# Minibinder variants against ribonuclease 3 from Peptoniphilaceae

Target, Peptoniphilaceae ribonuclease 3 (possibly a single domain): MDFTILEEKIGIHFKDKSLLEAAFTHKTYAKEHNTNSYERLEFLGDSVLNFIVGDYLFHRGRYNEGMLTKYRSAFVREKSLKRAARDLNLSDFLLMGTELRRDEKYNVQIDDLYEALVAAIYLDRGFESAKYFVEKTLLQYDVTIDDDYKSRVQEIMQKRYRDNVLSYTTHEINPAALGNEDRFEAEVWISGKRLAAGRGRNKKSAENSAAEALIEKIDHGEV

Starting binder: QYTEAEAKFLYNLFLDLIKKLYEYGQELAKGSGSESYQAFVRKDLEAIFKIAKDTVKNYPAFGKKRAAYLKQVNDLEKKMLGQ

Here is the predicted structure of the unmutated complex.
Amino acid sequence: MDFTILEEKIGIHFKDKSLLEAAFTHKTYAKEHNTNSYERLEFLGDSVLNFIVGDYLFHRGRYNEGMLTKYRSAFVREKSLKRAARDLNLSDFLLMGTELRRDEKYNVQIDDLYEALVAAIYLDRGFESAKYFVEKTLLQYDVTIDDDYKSRVQEIMQKRYRDNVLSYTTHEINPAALGNEDRFEAEVWISGKRLAAGRGRNKKSAENSAAEALIEKIDHGEV
Amino acid sequence: QYTEAEAKFLYNLFLDLIKKLYEYGQELAKGSGSESYQAFVRKDLEAIFKIAKDTVKNYPAFGKKRAAYLKQVNDLEKKMLGQ
């Protein structure tokens, strides 16, 4: 795999090309080729990334501890990292084993590739290069904190409709659900009209998901 | 004028990074990892410990708890690096 295109895109040229390759090496490929896979890099990358984002937030704005925690989580959550990985086309560089390449149902966790790449940059080029990469590729996004979805939608609807009758209903869709499985569905309503729905493992996360869906509809002109 | 909770947020960023970097270095030592990467990890841990201590010393918000936070990071450094 030639990584020159990626290096040029991100503006970072690796001293140890094998480290960059490892960041994109799935364990199935690593087994077939007797080489290193990205799991150790991903492990380190999670912590390096959380530090970079937290440090950025700490020094950029005047946030209380709760807001620091919430914004850091929003920047580093699966959705945000997948967006960054997609915008960089990181999956184009993924090295997979023969059987996995044939499995059309396999979902690549491209957020793992972003974390592994952060770690590889840190190890090869140092902390300042990793910080530059994260600032360029992740911290330029606008993020909404999880608890903010309901507050944000409330503010929007107050401005638009003057009528403050926004309400949520929640019902259990899978009583046997365990762990992280969606157990609840929430619906957000105004004046008897259902606007959006969302799912979650508890009532709070389901309501938050419904509010997020409503924001997306508002942004697309559907509400 | 940071509160203790806010200053502790930054302190905990350093501690979390230290723990993960130490764990990574331990994994390199078990395998046929690069000696240059093992040396890099140790040197970086030493630098990060210094910054963590400076954070405790430089932020007034730690107040009378400063000695306890310094003891915590010093004890961790001794455990991980033998210093």

All structures and effects on binding described here were predicted by computation, and none was measured.

## Helix 1, helix 2 and the N-terminal loop

The first mutant carried L13Y in binder helix 1, where the leucine lay against target F51, G54 and R72. Predicted affinity fell sharply, and the starting design was retained. The mutant could not be placed reliably on the target, so there were no new contacts to inspect. Tyrosine was possibly too bulky for the site.

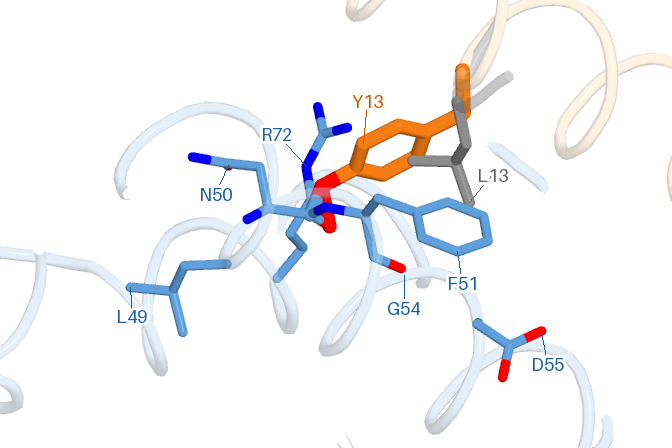
L13Y near target F51, G54 and R72, with the old side chain gray, the new one orange and target residues blue. Each close-up shows one of several predicted models, with close polar atoms joined by dashes; the text follows the consensus of the predictions, so the two can differ.

I51R replaced a helix 2 isoleucine that had no consistent contact with the target. The edit was predicted to strengthen binding, making this the best design so far. The arginine only grazed target F51, D55 and F127. Its positive charge may have complemented the acidic D55, although no salt bridge appeared.

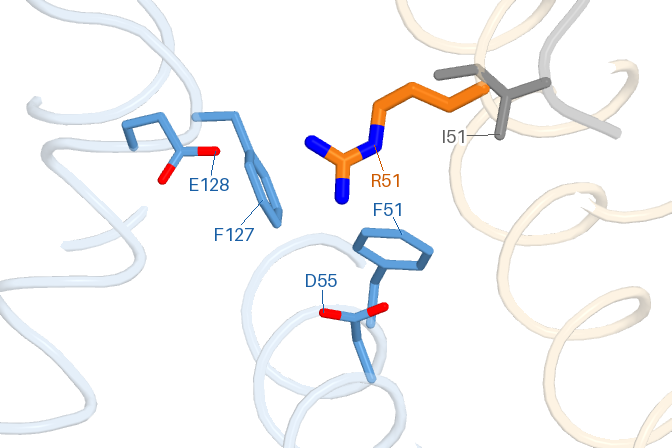
I51R with target F51, D55, F127 and E128.

In the binder's N-terminal loop, Y2L changed a tyrosine that rested on target F58 and hydrogen-bonded to its backbone. Predicted affinity held about level, and the edit was left out. Leucine still touched F58 without the hydrogen bond, suggesting that the bond contributed little.

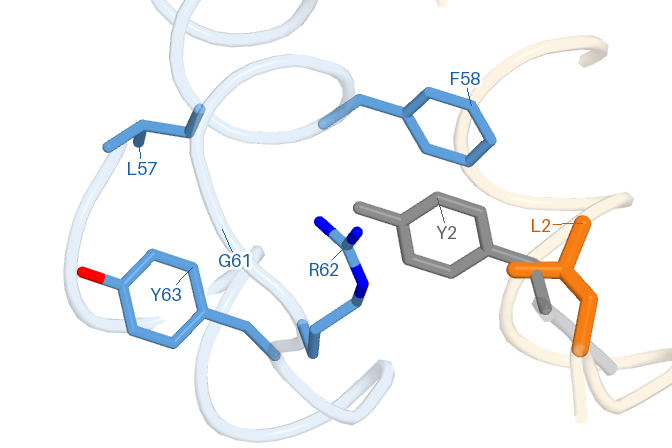
Y2L beside target F58, G61 and R62.

F40K put a lysine in helix 2 where phenylalanine had contacted target L123. Predicted affinity rose, and the best design so far became I51R+F40K. The lysine lay along target Y122 as well as L123. Its hydrocarbon stem probably preserved nonpolar contact while bringing a positive charge near target D124.

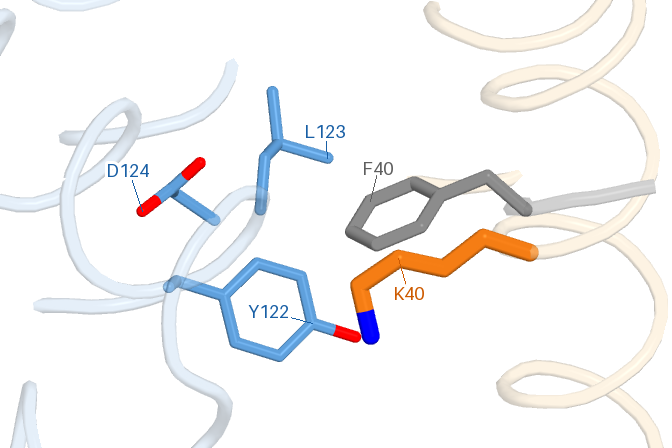
F40K with target Y122, L123 and D124.

Back in helix 1, L10P replaced a leucine that leaned on target F58. This mutant was expected to be a weaker binder and was set aside. Proline still met F58, and binder F9 now reached it too. The likely cost lay in the backbone, since proline lacks the amide hydrogen needed for a helical hydrogen bond.

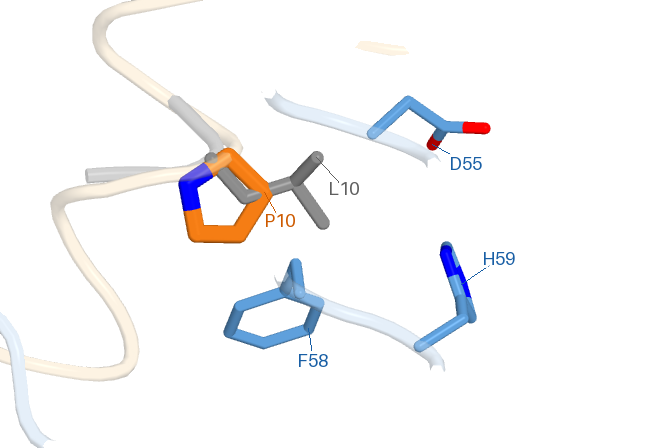
L10P near target D55, F58 and H59.

F9M+L17P altered two helix 1 residues: F9 had contacted target G54, L68 and R72, and L17 had contacted target S47, V48 and F51. The pair was predicted to diminish binding greatly, and neither edit was kept. The binder shifted on the target, leaving its M9 against target F58 and E65 and its P17 against target S47. Binder A5 and K20 lost their respective contacts with target E65 and S47, while binder D44 gained a salt bridge to target R40. Proline may have distorted the helix, but the loss of the aromatic ring could also have contributed.

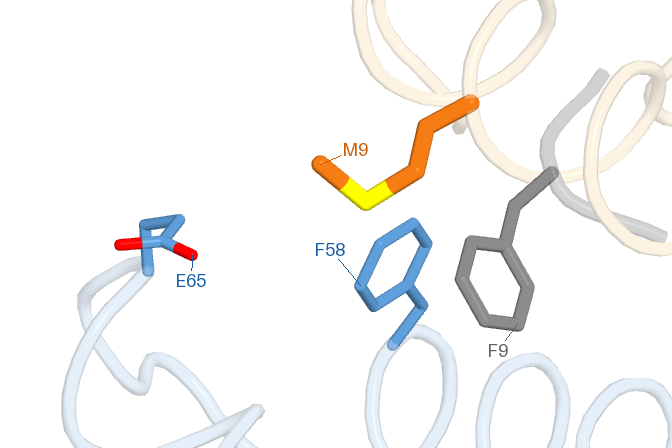
F9M with target F58 and E65, the old binder superimposed on the new pose.

## The ends of helix 1 and the loop after helix 2

Y24F+N74D combined edits to a helix 1 tyrosine nestled against target R40, L44 and L123 and a helix 3 asparagine with no lasting target contact. Predicted affinity was essentially unchanged, so the pair was not adopted. Binder F24 kept the tyrosine's partners, and binder D74 stayed out of the interface.

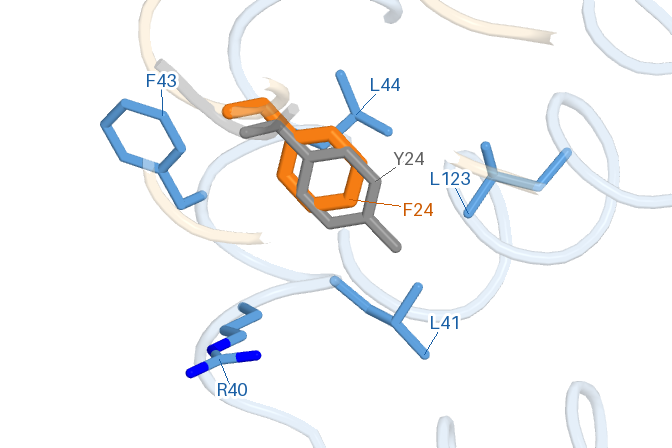
Y24F in the double mutant, with target R40, F43, L44 and L123.

Y24F alone removed just the hydroxyl from the ring facing target R40, L44 and L123. It was predicted to leave binding about the same and was not carried forward. Those contacts all persisted, implying that the hydroxyl was dispensable and that N74D had masked no appreciable effect.

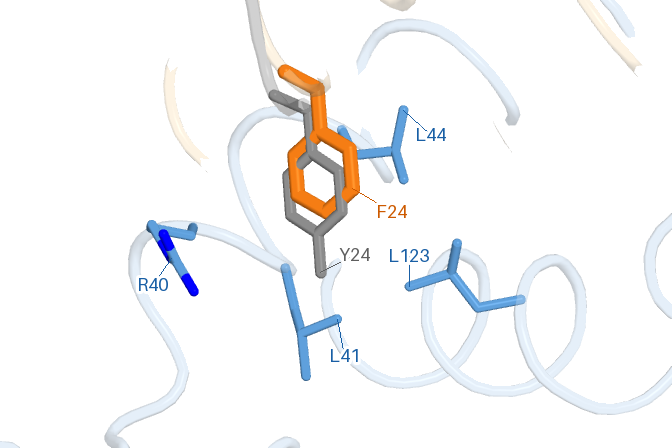
Y24F with target R40, L41, L44 and L123.

Near the start of helix 1, E6Q neutralized a glutamate that touched target N64 and E65. Predicted affinity hardly moved, and the glutamate stayed. Glutamine retained N64, lost E65 and formed a hydrogen bond to the backbone of target Y63, changes that may have offset one another.

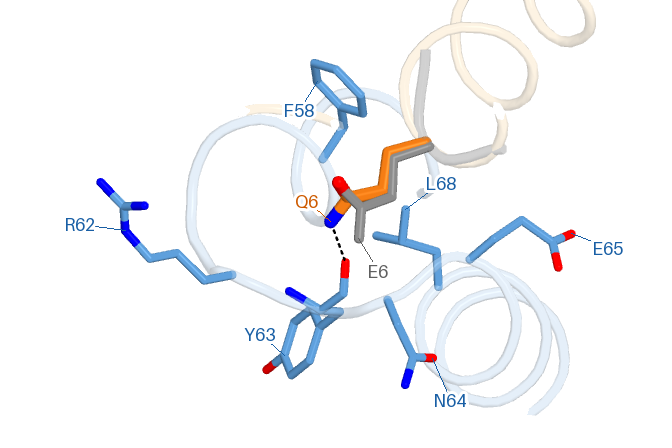
E6Q near target Y63, N64 and E65.

Y59F edited the binder loop after helix 2, where tyrosine sat against target F58. The mutant was expected to bind about as well as the best design so far and was not taken up. Phenylalanine made the same contact, for which the ring apparently sufficed.

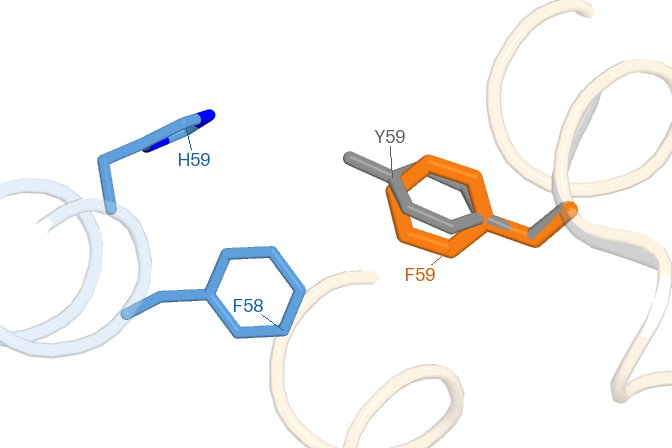
Y59F beside target F58 and H59.

At the far end of helix 1, L28P replaced a leucine that only brushed target R40. No clear change in binding was predicted, and leucine was retained. Proline made no regular target contact, while binder Y24 gained a backbone hydrogen bond to R40. A proline this close to the helix end probably disturbed little of the binding surface.

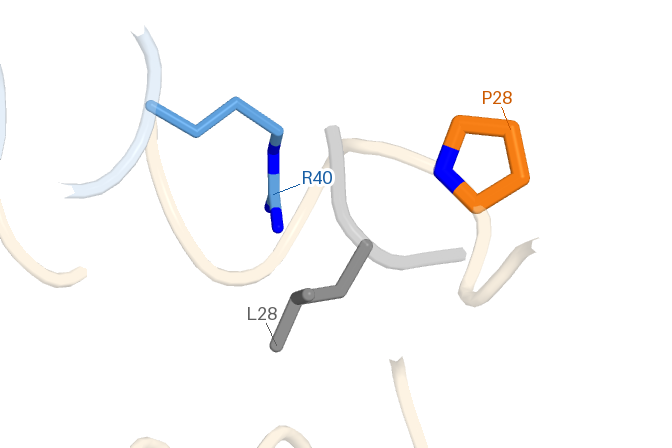
L28P with target R40.

## The nonpolar face of helix 1

L21Y enlarged a binder side chain that met target L44. Predicted affinity remained similar, and the edit was not kept. Tyrosine reached target Y122 and L123 in addition to L44, and binder K20 gained a salt bridge to target D46. However, binder Y37 lost contact with L123 and binder D44 lost its hydrogen bond to Y122, so the gains and losses may have cancelled.

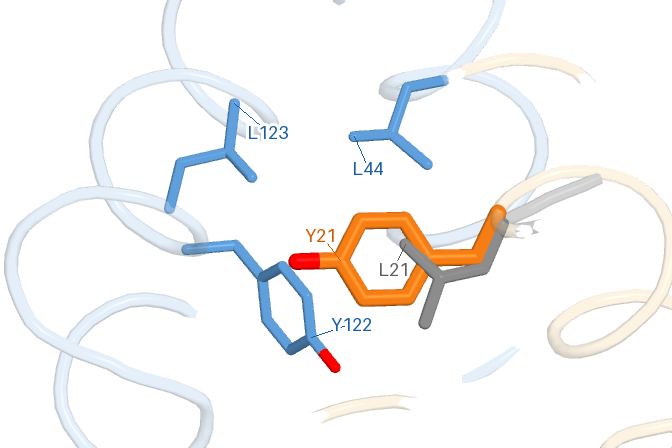
L21Y among target L44, Y122 and L123.

F9L exchanged the binder ring lying against target G54, L68 and R72 for a smaller, branched side chain. The edit was predicted to weaken binding and was dropped. Leucine touched target E65 and L68 but no longer reached G54 or R72, and several contacts elsewhere rearranged. A broad ring probably covered the surface over the target glycine better.

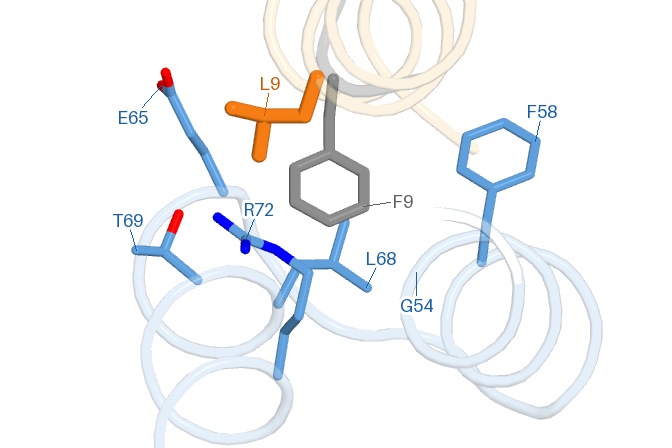
F9L with target G54, E65, L68 and R72.

Y24Q substituted a polar amide for the binder ring that contacted target R40, L44 and L123. Predicted affinity decreased, so tyrosine stayed. Glutamine made only glancing contact with R40 and L44. Binder L28 now met L123, and binder E23 parted from target F43. Since phenylalanine had been tolerated, the missing ring was the likely cause.

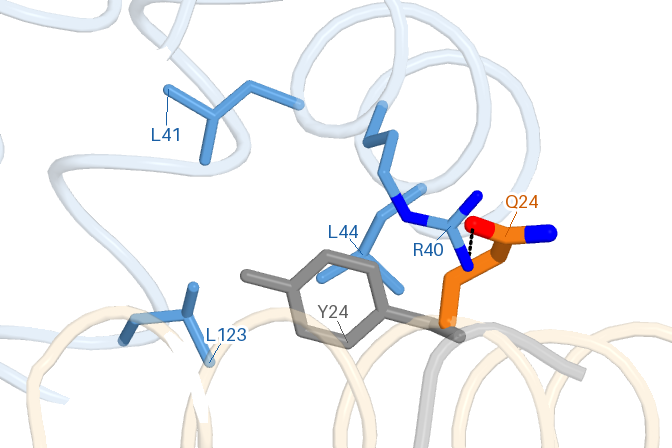
Y24Q near target R40, L41, L44 and L123.

L10K introduced a charge where the binder's leucine touched target F58. Its predicted effect on binding was negligible, and it was not adopted. Lysine maintained the F58 contact, presumably through its hydrocarbon stem. Because lysine suits helices, this supported a backbone explanation for L10P.

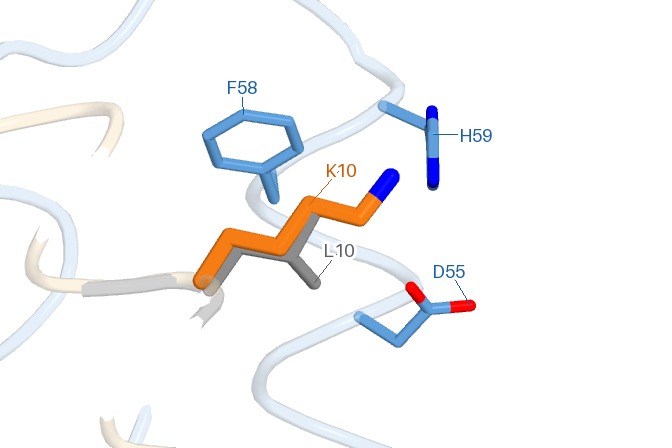
L10K beside target D55, F58 and H59.

Y24R placed a long, positively charged side chain where the binder's tyrosine met target R40, L44 and L123. The mutant was expected to be a much weaker binder and was discarded. Arginine found no stable partner, and binder K20 and E23 both lost contact with target F43, although binder L28 settled against R40 and L44. Repulsion from target R40 may have compounded the loss of the ring, which would account for a larger penalty than with glutamine.

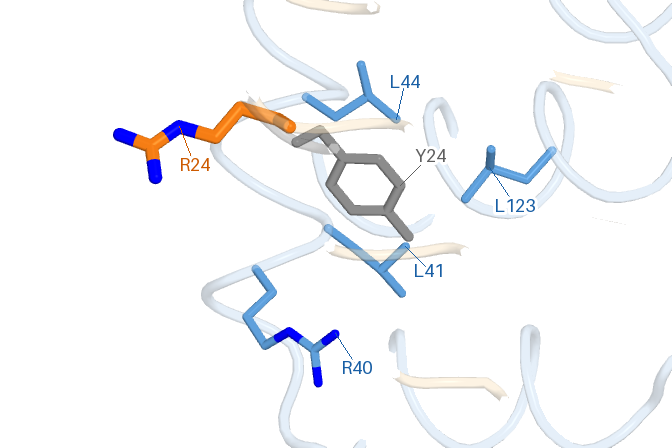
Y24R with target R40, L41, L44 and L123.

## Contacts around target F51 and Y122, and the rim

F14Q+D44Q changed a helix 1 phenylalanine that touched target F51 and a helix 2 aspartate that hydrogen-bonded to target Y122. Together they were predicted to boost binding, and both joined I51R+F40K in the best design so far. Binder Q14 still met F51, while binder Q44 rested against Y122 without the hydrogen bond. Binder L10 gained contact with target F51 and D55, and binder E6 with target L68, whereas binder Y37 lost its links to target D16 and L123. Helix 1 may have seated more closely, or a neutral residue may have better suited the aromatic surface at Y122. Neither edit was tested alone, so the credit could not be assigned.

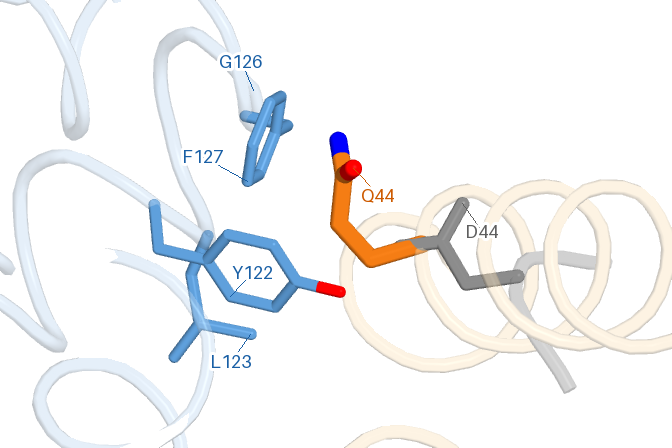
D44Q near target Y122, L123, G126 and F127.

Y2K+L28A edited opposite edges of the interface. Binder Y2 had contacted target F58 and hydrogen-bonded to its backbone, while binder L28 had no persistent contact in this design. Predicted affinity stayed about where it was, and the pair was left out. Lysine reproduced the tyrosine's interactions, and alanine skimmed target R40. Binder K40 gained a salt bridge to target D16, while binder Y37 lost hydrogen bonds to the backbone of target S18 and L19. Along with Y2L and L28P, this suggested that both positions were permissive.

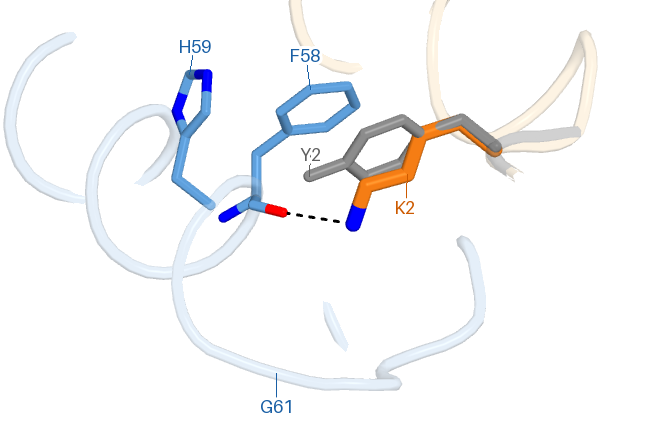
Y2K beside target F58, H59 and G61.

## The whole interface

The best design overall carried F14Q+F40K+D44Q+I51R. It was expected to be a far stronger binder than the starting design, and its interface was modelled with confidence.

Final binder: QYTEAEAKFLYNLQLDLIKKLYEYGQELAKGSGSESYQAKVRKQLEAIFKRAKDTVKNYPAFGKKRAAYLKQVNDLEKKMLGQ

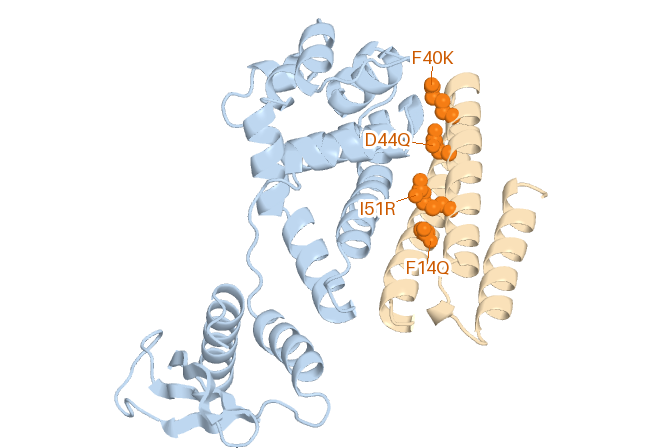
The final complex, with the target pale blue, the binder pale orange and side chains that differ from the start as orange spheres.

## What this target wants from a binder

The predictions favored an unbroken helix 1 with well-fitted nonpolar side chains. Binder position 9 did best with phenylalanine over target G54, L68 and R72, and position 13 with leucine against target F51 and G54. Position 24 called for an aromatic ring, either tyrosine or phenylalanine, against target R40, L44 and L123. Binder L17 and L21 continued this face, although L17 was never edited alone and position 21 also accepted tyrosine.

On helix 2, the predictions favored long, positively charged side chains at positions 40 and 51. In the final model, binder K40 lay against target L19 and L123 and formed a salt bridge with target D124, while binder R51 rested on target F51 and F127. Glutamines at binder positions 14 and 44 were favored as a pair. The edits tried at positions 2, 6, 28, 59 and 74 made little predicted difference.

The binder changes to avoid, judging by predicted affinity, were tyrosine at 13, leucine at 9, glutamine or especially arginine at 24, and proline within the contacting stretch of helix 1.